Biochemist: The target is an ArsR-family transcriptional regulator from Sebaldella termitidis: MEQILGEKMINKKEITELAELFKIFSSETRLKILYLLIDTEMCVHDIAKLINMNQSAVSHQLAVLREAHLVRYERKGRVLFYSLKKSYVRKVLTQIIETKNSEVEK

The starting nanobody, numbered sequentially along its chain, is: EVQLQASGGGLVQAGGSLRLSCAASRSIFGVLVQGWYRQAPGKQRELVASIYVFGYIDYPDSVKGRFAISRDNAENTVYLQMNSLKPEDTAVYYCNTLGRSGRSFWGQGTQVTVSS

Modelled complex:
């Protein structure tokens, strides 16, 4: 019989999946891309310009994010527009940033 | 509605310096690019400095080494330091902010006049 407290416990599979997620977040470049995609969509060209990287490097990072199921794309005409696939990414990024900004450290 | 106010223009002799400020009336959510543009009479508006969301800065060759853009996010203000001014820098200077929605916000211009 499963209890409410047991339903809140994280199992080994969930811990492993969480660890893999944080490995994806450990890249400055991938965090910049995820931040840019909060509440919007962008093509590779615009992402590359905004983070000052070449398009092939950005496309490579987007492939990593897509295989991790964090982003998706939609074709609009001849252009692929990327967006966040998981709604929690917005919360994770904004919560961490807001917490750090509210601390005395500047 | 967010309003941008450019200030700090004036009359200066060639070789002199001016510092322009662009203050926003409130925080602008989702800023992607902030920039300074100028327009001389009878000419098209041209970019003179831009600063991107993650700190990348770009200048056209005409002002590189003489102009410096900076920002103070706590005061919602972007600056343009203009050094070694030349008569050809004479123009109305405007600031611009591009946000995530694709919407641009333009400030009213400030006149810079460089006498020879």
């Amino acid at each position: 019989m499963e209890q409410i407290l047991g339903e809140k416990m994280i199992n080994k599979k969930e811990i492993t999946e969480l660890a893999e997620l944080f490995k994806i977040f450990s890249s400055e470049t991938r965090l910049k891309i995820l931040y840019l995609l909060i509440d919007t969509e962008m093509c590779v060209h615009d992402i590359a310009k905004l983070i000052n990287m070449n398009q092939s490097a950005v496309s490579h990072q987007l492939a990593v994010l897509r295989e991790a199921h964090l982003v998706r794309y939609e074709r609009k005409g001849r252009v692929l527009f990327y967006s966040l696939k998981k709604s929690y990414v917005r919360k994770v990024l904004t919560q961490i940033i807001e917490t750090k900004n509210s601390e005395v450290e500047k | 509605e967010v309003q941008l106010q450019a200030s700090g223009g004036g009359l200066v002799q060639a070789g002199g310096s001016l510092r322009l400020s662009c203050a926003a009336s409130r925080s602008i959510f989702g800023v992607l690019v902030q920039g300074w543009y100028r327009q001389a009479p009878g000419k098209q508006r041209e970019l003179v400095a831009s600063i991107y969301v993650f700190g990348y800065i770009d200048y056209p060759d005409s002002v590189k080494g003489r102009f410096a853009i900076s920002r103070d996010n706590a005061e919602n203000t972007v600056y343009l330091q203009m050094n070694s001014l030349k008569p050809e820098d004479t123009a109305v200077y405007y600031c611009n902010t591009l946000g995530r929605s694709g919407r641009s916000f333009w400030g009213q211009g400030t006149q810079v006049t460089v006498s020879s």

Structural biologist: Every structure and effect on binding here is a computer prediction, not a measurement.

Biochemist: Take R100K. The binder's Arg100, in CDR3, hydrogen-bonds to the target backbone at Tyr35, Leu36 and Ile38 and leans on Tyr35. How should this mutant rank against the starting design?

Structural biologist: Above it in predicted binding, so it becomes the template for further substitutions. Lys100 keeps those hydrogen bonds and rests against Leu36 instead. A target helix ends here, and lysine's compact positive tip may suit its exposed carbonyls better than arginine's broad one.

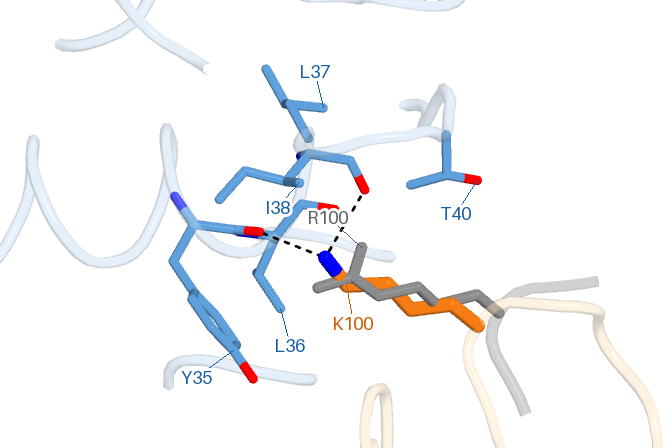
R100K beside target Tyr35, Leu36 and Ile38, with the old side chain gray, the new one orange and the target blue. Dashes in these pictures mark polar contacts in a single prediction; the text goes by what most predictions agree on, which may be fewer bonds.

Biochemist: Now Y52E, Y56P and K100L. In CDR2, Tyr52 lies against target Lys49 and Leu50, and Tyr56 against Asn52, while Lys100 holds the helix end. Would these make predicted binding worse or better?

Structural biologist: Far worse. Glu52 only grazes Leu50, Pro56 has no lasting contact, and Leu100 meets Tyr35, Leu36 and Ile38 without hydrogen bonding. The binder shifts: its Leu32 leaves target Met42, and its Phe29 reaches Tyr35, Ile38 and Leu93. Those new contacts apparently cannot repay the losses.

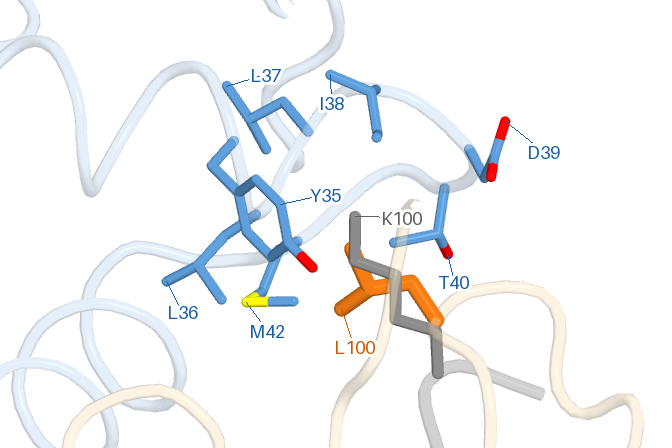
K100L with target Tyr35, Leu36 and Ile38.

Biochemist: Consider G30T, V53I and Y56H. Gly30, in CDR1, skims target Tyr35, Val53 brushes Tyr35, Leu36 and Leu50, and Tyr56 meets Asn52. Do these reduce predicted affinity?

Structural biologist: No, they raise it, and this becomes the template. Thr30 still just skims Tyr35, but Ile53 settles against Tyr35 and Leu36, and His56 adds a hydrogen bond to Asn52. Fuller hydrophobic packing and a polar partner for asparagine could both help, though I cannot divide the credit.

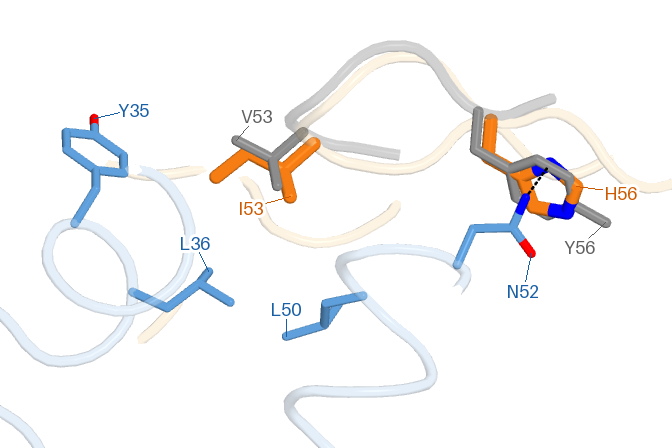
V53I and Y56H with target Tyr35, Leu36, Leu50 and Asn52.

Biochemist: Suppose the template acquires I28T, G99F and S101R, where none of the old residues steadily touches the target. Which way would modelled binding move?

Structural biologist: Upward, and this mutant is the new template. Thr28 and Phe99 make no lasting contact either, and Arg101 only brushes target Asp39 and Thr40. Attraction to the aspartate or a change in loop shape might contribute, but the contacts do not really explain the gain.

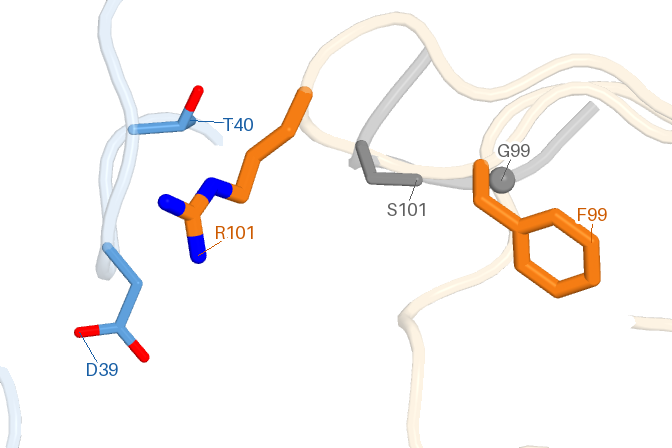
S101R and G99F with target Asp39 and Thr40.

Biochemist: With L32F, F54E and R101V, Leu32 normally contacts target Met42 and Leu50, Phe54 nestles among Lys32, Tyr35, Leu36 and Ile51, and Arg101 brushes Asp39 and Thr40. How is the mutant expected to bind?

Structural biologist: Far more weakly than the template, with no reliable placement on the target. I suspect the cost of putting a charge into Phe54's largely hydrophobic site, although the other substitutions may share the blame.

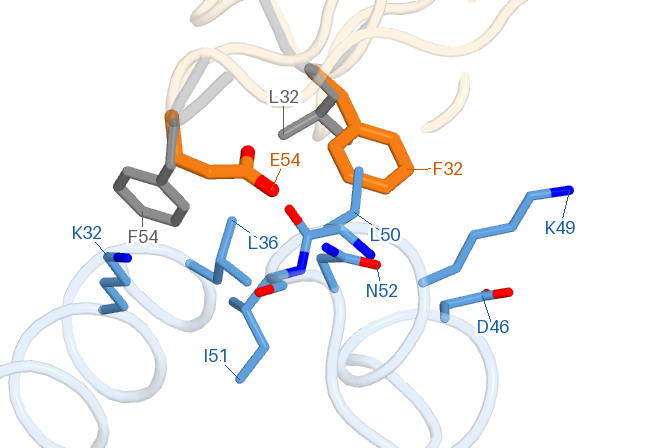
F54E and L32F laid onto the template's pose, with target Lys32, Leu36, Leu50 and Ile51.

Biochemist: Then I53L, K100E and R101Y. Ile53 sits against target Tyr35 and Leu36. Lys100 has its backbone hydrogen bonds and touches Leu36 and Thr40, with Arg101 near Asp39. Is this mutant predicted to bind worse?

Structural biologist: Yes, far worse, and its position is too uncertain to assign contacts. Glutamate cannot donate hydrogen bonds to carbonyls, and a helix's C-terminal end tends to disfavor negative charge. That makes K100E a plausible cause, though it is not isolated.

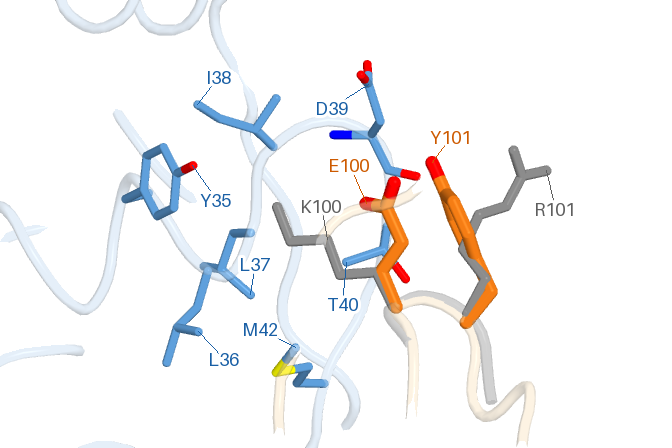
K100E and R101Y laid onto the template's pose, with target Tyr35, Leu36, Ile38 and Asp39.

Biochemist: What about H56Y, L98V and K100R? His56 hydrogen-bonds to target Asn52, Leu98 has no steady target contact, and Lys100 caps the helix. Where should this mutant rank?

Structural biologist: Below the template in predicted binding. Tyr56 touches Asn52 without the hydrogen bond, and Val98 stays clear. Arg100 lies against Ile38 and bonds to the backbone there and at Tyr35, but not at Leu36. The lost bonds probably matter, consistent with the earlier preference for lysine.

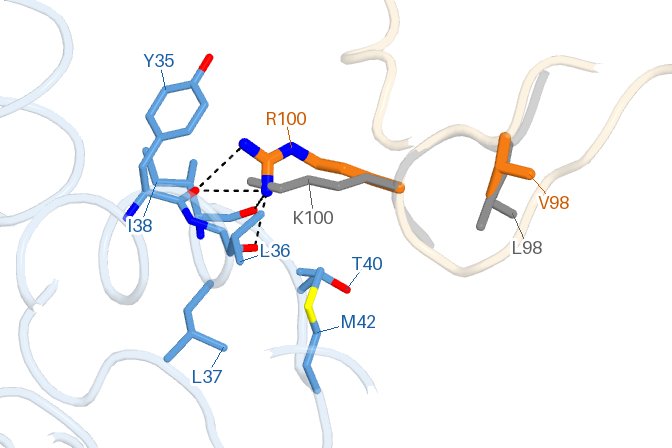
K100R and L98V with target Tyr35, Leu36 and Ile38.

Biochemist: Take L32R, F54L and H56R. Leu32 adjoins target Met42 and Leu50, Phe54 fills the site around Leu36 and Ile51, and His56 bonds to Asn52. Hypothetically, better or worse?

Structural biologist: Predicted binding is far worse, and no dependable arrangement emerges. Arginine at 32 would bring charge to a greasy patch, leucine may underfill the ring's site, and arginine at 56 may overshoot Asn52. Any of these could be responsible.

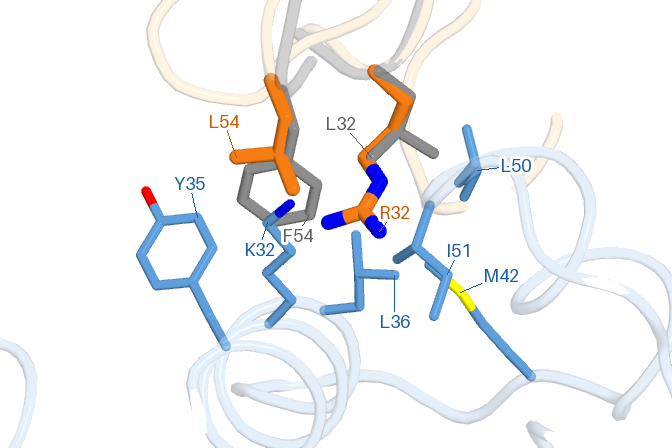
F54L and L32R laid onto the template's pose, with target Tyr35, Leu36, Met42, Leu50 and Ile51.

Biochemist: Y52Q alone replaces the ring lying against target Lys49 and Leu50. Does it reduce computed affinity?

Structural biologist: Yes, it does. Gln52 still contacts Leu50 and even gains a hydrogen bond to the Lys49 backbone. The broad aromatic face seems to be worth more than that bond, perhaps because it covers both leucine and the hydrocarbon stem of lysine.

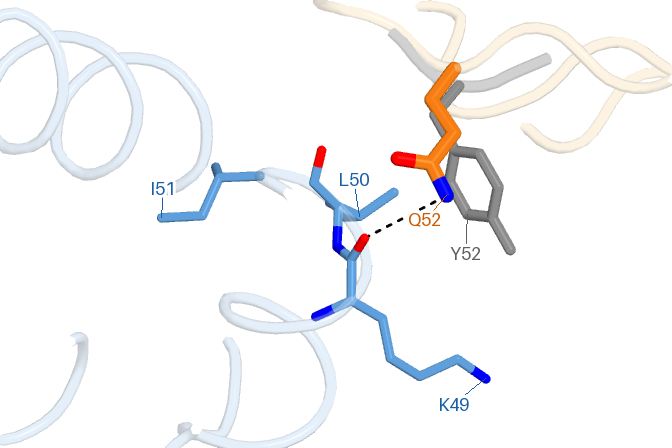
Y52Q with target Lys49, Leu50 and Ile51.

Biochemist: Say the template takes V31T, H56Y and K100P. Val31 has no lasting target contact, while His56 bonds to target Asn52 and Lys100 to the helix end. Which direction would predicted binding go?

Structural biologist: Downward. Thr31 adds no contact, Tyr56 again meets Asn52 without bonding, and Pro100 touches only Thr40. Proline has no donor for the carbonyls, so lost hydrogen bonds at both sites are a likely explanation.

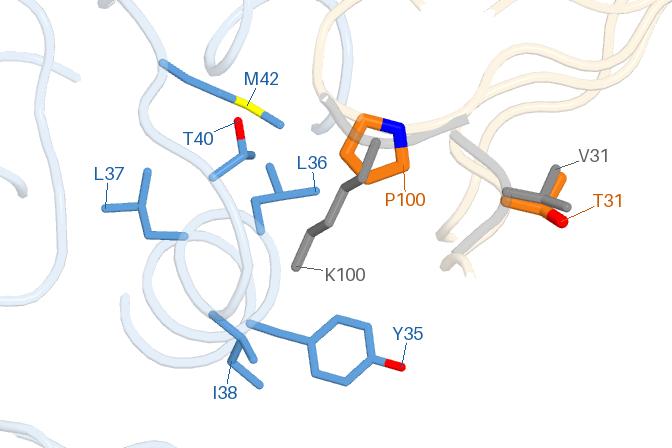
K100P and V31T with target Tyr35, Leu36, Ile38 and Thr40.

Biochemist: L32I changes only the leucine touching target Met42 and Leu50. How does modelled binding compare?

Structural biologist: It is weaker than the template's. Ile32 retains Leu50 but loses Met42. The isomers are similarly hydrophobic, so shape probably decides it: leucine branches farther from the backbone and can reach both partners.

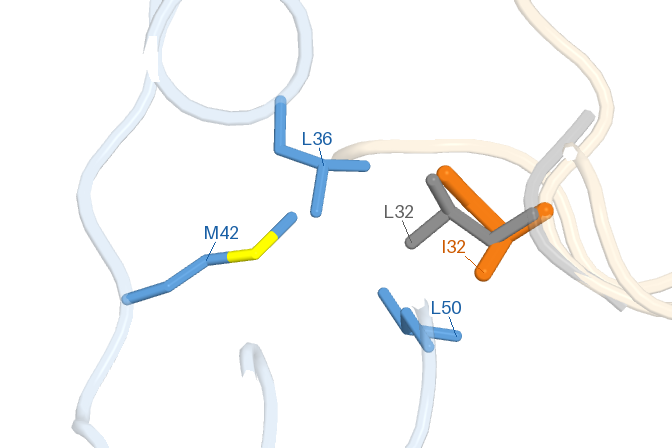
L32I with target Leu36, Met42 and Leu50.

Biochemist: Now V33E, F54G and R101L. Val33 grazes target Leu50, Phe54 contacts Lys32, Tyr35, Leu36 and Ile51, and Arg101 skims Asp39 and Thr40. Is predicted binding worse?

Structural biologist: Yes, by a wide margin, and the binder finds no convincing position. Glycine would empty the ring's site, and glutamate would put charge beside Leu50. Each mutant replacing Phe54 has fared this way, which suggests it is an anchor, but each carries other substitutions too.

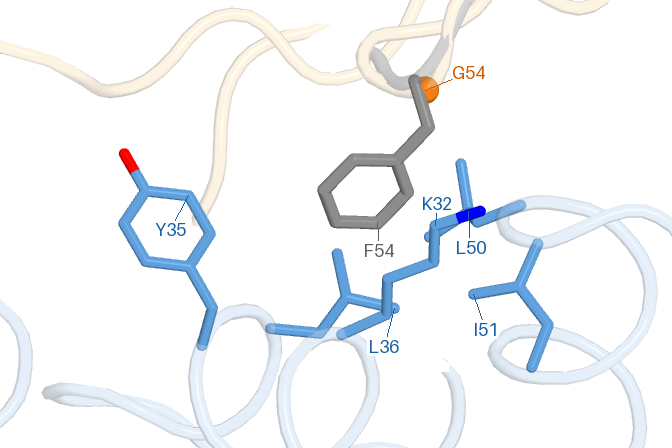
F54G laid onto the template's pose, with target Lys32, Tyr35, Leu36 and Ile51.

Biochemist: Consider T30F, K100V and R101Y. Thr30 brushes target Tyr35, Lys100 bonds to the helix end, and Arg101 brushes Asp39 and Thr40. How should this rank?

Structural biologist: Far below the template in predicted binding. Phe30 gains packing against Tyr35 and Ile38, and Tyr101 lies against Asp39 and Thr40, bonding to the Asp39 backbone. Val100, however, keeps only Thr40. The extra contacts apparently do not replace lysine's hydrogen bonds, and the new rings may carry costs of their own.

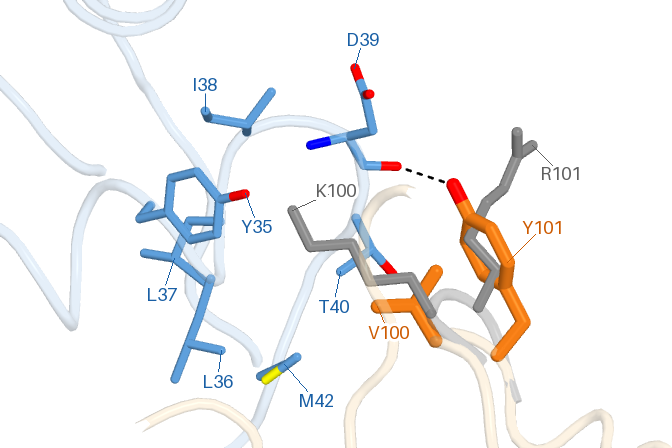
K100V and R101Y with target Tyr35, Leu36, Ile38, Asp39 and Thr40.

Biochemist: V33I enlarges a valine that just reaches target Leu50. Would that make modelled binding worse or better?

Structural biologist: Neither; it is about level, so the template keeps valine. Ile33 makes firmer contact with Leu50, but the binder's Leu32 and Tyr52 already touch that residue, so more coverage may add little.

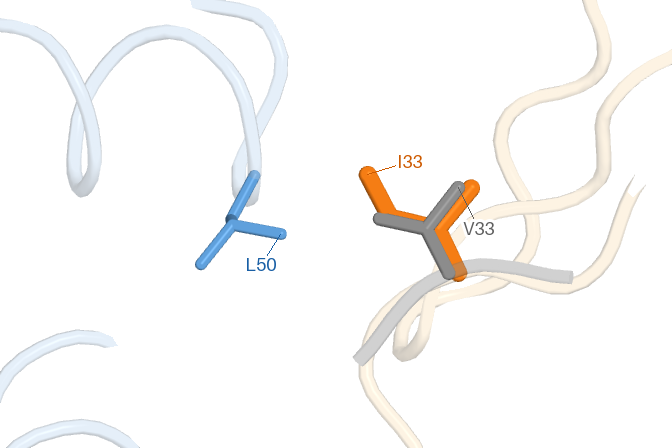
V33I with target Leu50.

Biochemist: And Y52E by itself, replacing the tyrosine against target Lys49 and Leu50? Does it reduce predicted affinity?

Structural biologist: Yes, sharply. Glu52 hardly reaches either residue, and no salt bridge to Lys49 appears. Like glutamine, it lacks the ring's surface, and its charge may be an added burden beside leucine. This substitution could explain much of the earlier loss with Y56P and K100L.

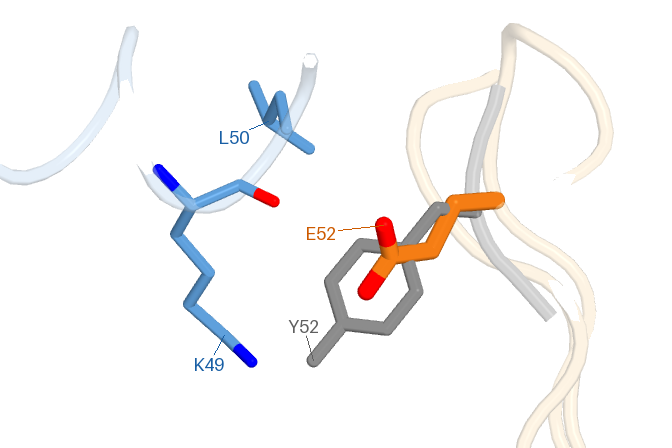
Y52E with target Lys49 and Leu50.

Biochemist: K100G removes the side chain that bonds to the target backbone at Tyr35, Leu36 and Ile38 and touches Leu36 and Thr40. Where would computed binding move?

Structural biologist: Downward. Gly100 keeps no steady contact. This substitution stands alone, so it supports a real role for lysine in the model, though added loop flexibility might also contribute.

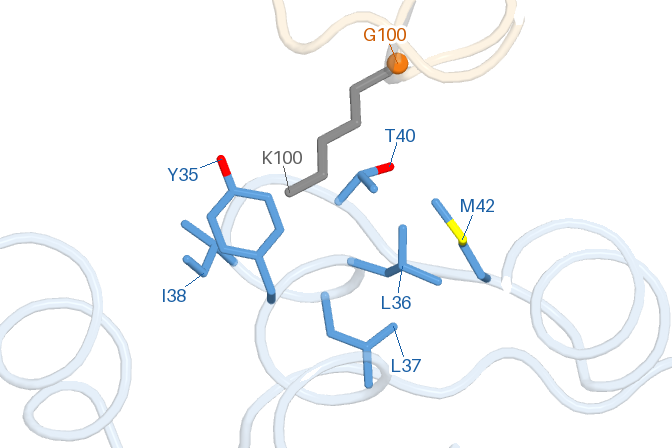
K100G with target Tyr35, Leu36, Ile38 and Thr40.

Biochemist: Take I53V, K100R and R101S. Ile53 presses against target Tyr35 and Leu36, Lys100 caps the helix, and Arg101 skims Asp39 and Thr40. How is this mutant expected to bind?

Structural biologist: More weakly than the template. Val53 only brushes Tyr35, Leu36 and Leu50. Arg100 touches Ile38 and Thr40 but bonds only to the Tyr35 backbone. Ser101 loses contact, and the binder's Leu32 slips off Met42. These returns to starting residues seem to loosen the fit collectively.

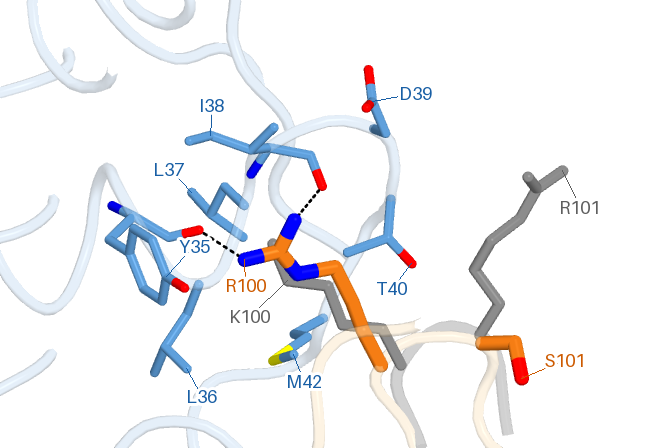
K100R and R101S with target Tyr35, Leu36, Ile38, Asp39 and Thr40.

Biochemist: Which design is best overall?

Structural biologist: The template carrying I28T, G30T, V53I, Y56H, G99F, R100K and S101R. Its interface is modelled with confidence, and its predicted binding is far better than the starting design's. Its sequence is: EVQLQASGGGLVQAGGSLRLSCAASRSTFTVLVQGWYRQAPGKQRELVASIYIFGHIDYPDSVKGRFAISRDNAENTVYLQMNSLKPEDTAVYYCNTLFKRGRSFWGQGTQVTVSS

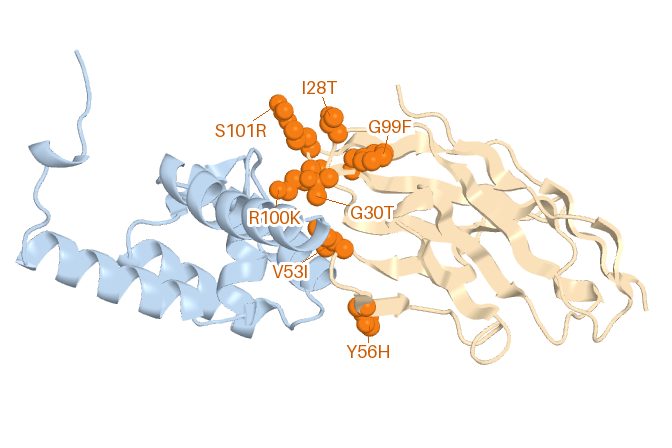
The final complex, with the target pale blue, the binder pale orange and side chains that differ from the start as orange spheres.

Biochemist: So what does this target want from a binder?

Structural biologist: The predictions favor a close-fitting hydrophobic surface supported by hydrogen bonds. Single substitutions back lysine at binder position 100 for the target backbone at Tyr35, Leu36 and Ile38, tyrosine at 52 over Lys49 and Leu50, and leucine at 32 spanning Met42 and Leu50.

Combined substitutions suggest, less firmly, phenylalanine at 54 among target Lys32, Tyr35, Leu36 and Ile51, isoleucine at 53 against Tyr35 and Leu36, and histidine at 56 bonding to Asn52. Binder position 33 accepts valine or isoleucine.

The predictions disfavor putting charge on the hydrophobic patches, removing the aromatic rings at 52 or 54, and giving up the positive hydrogen-bond donor at 100, even when new contacts appear elsewhere.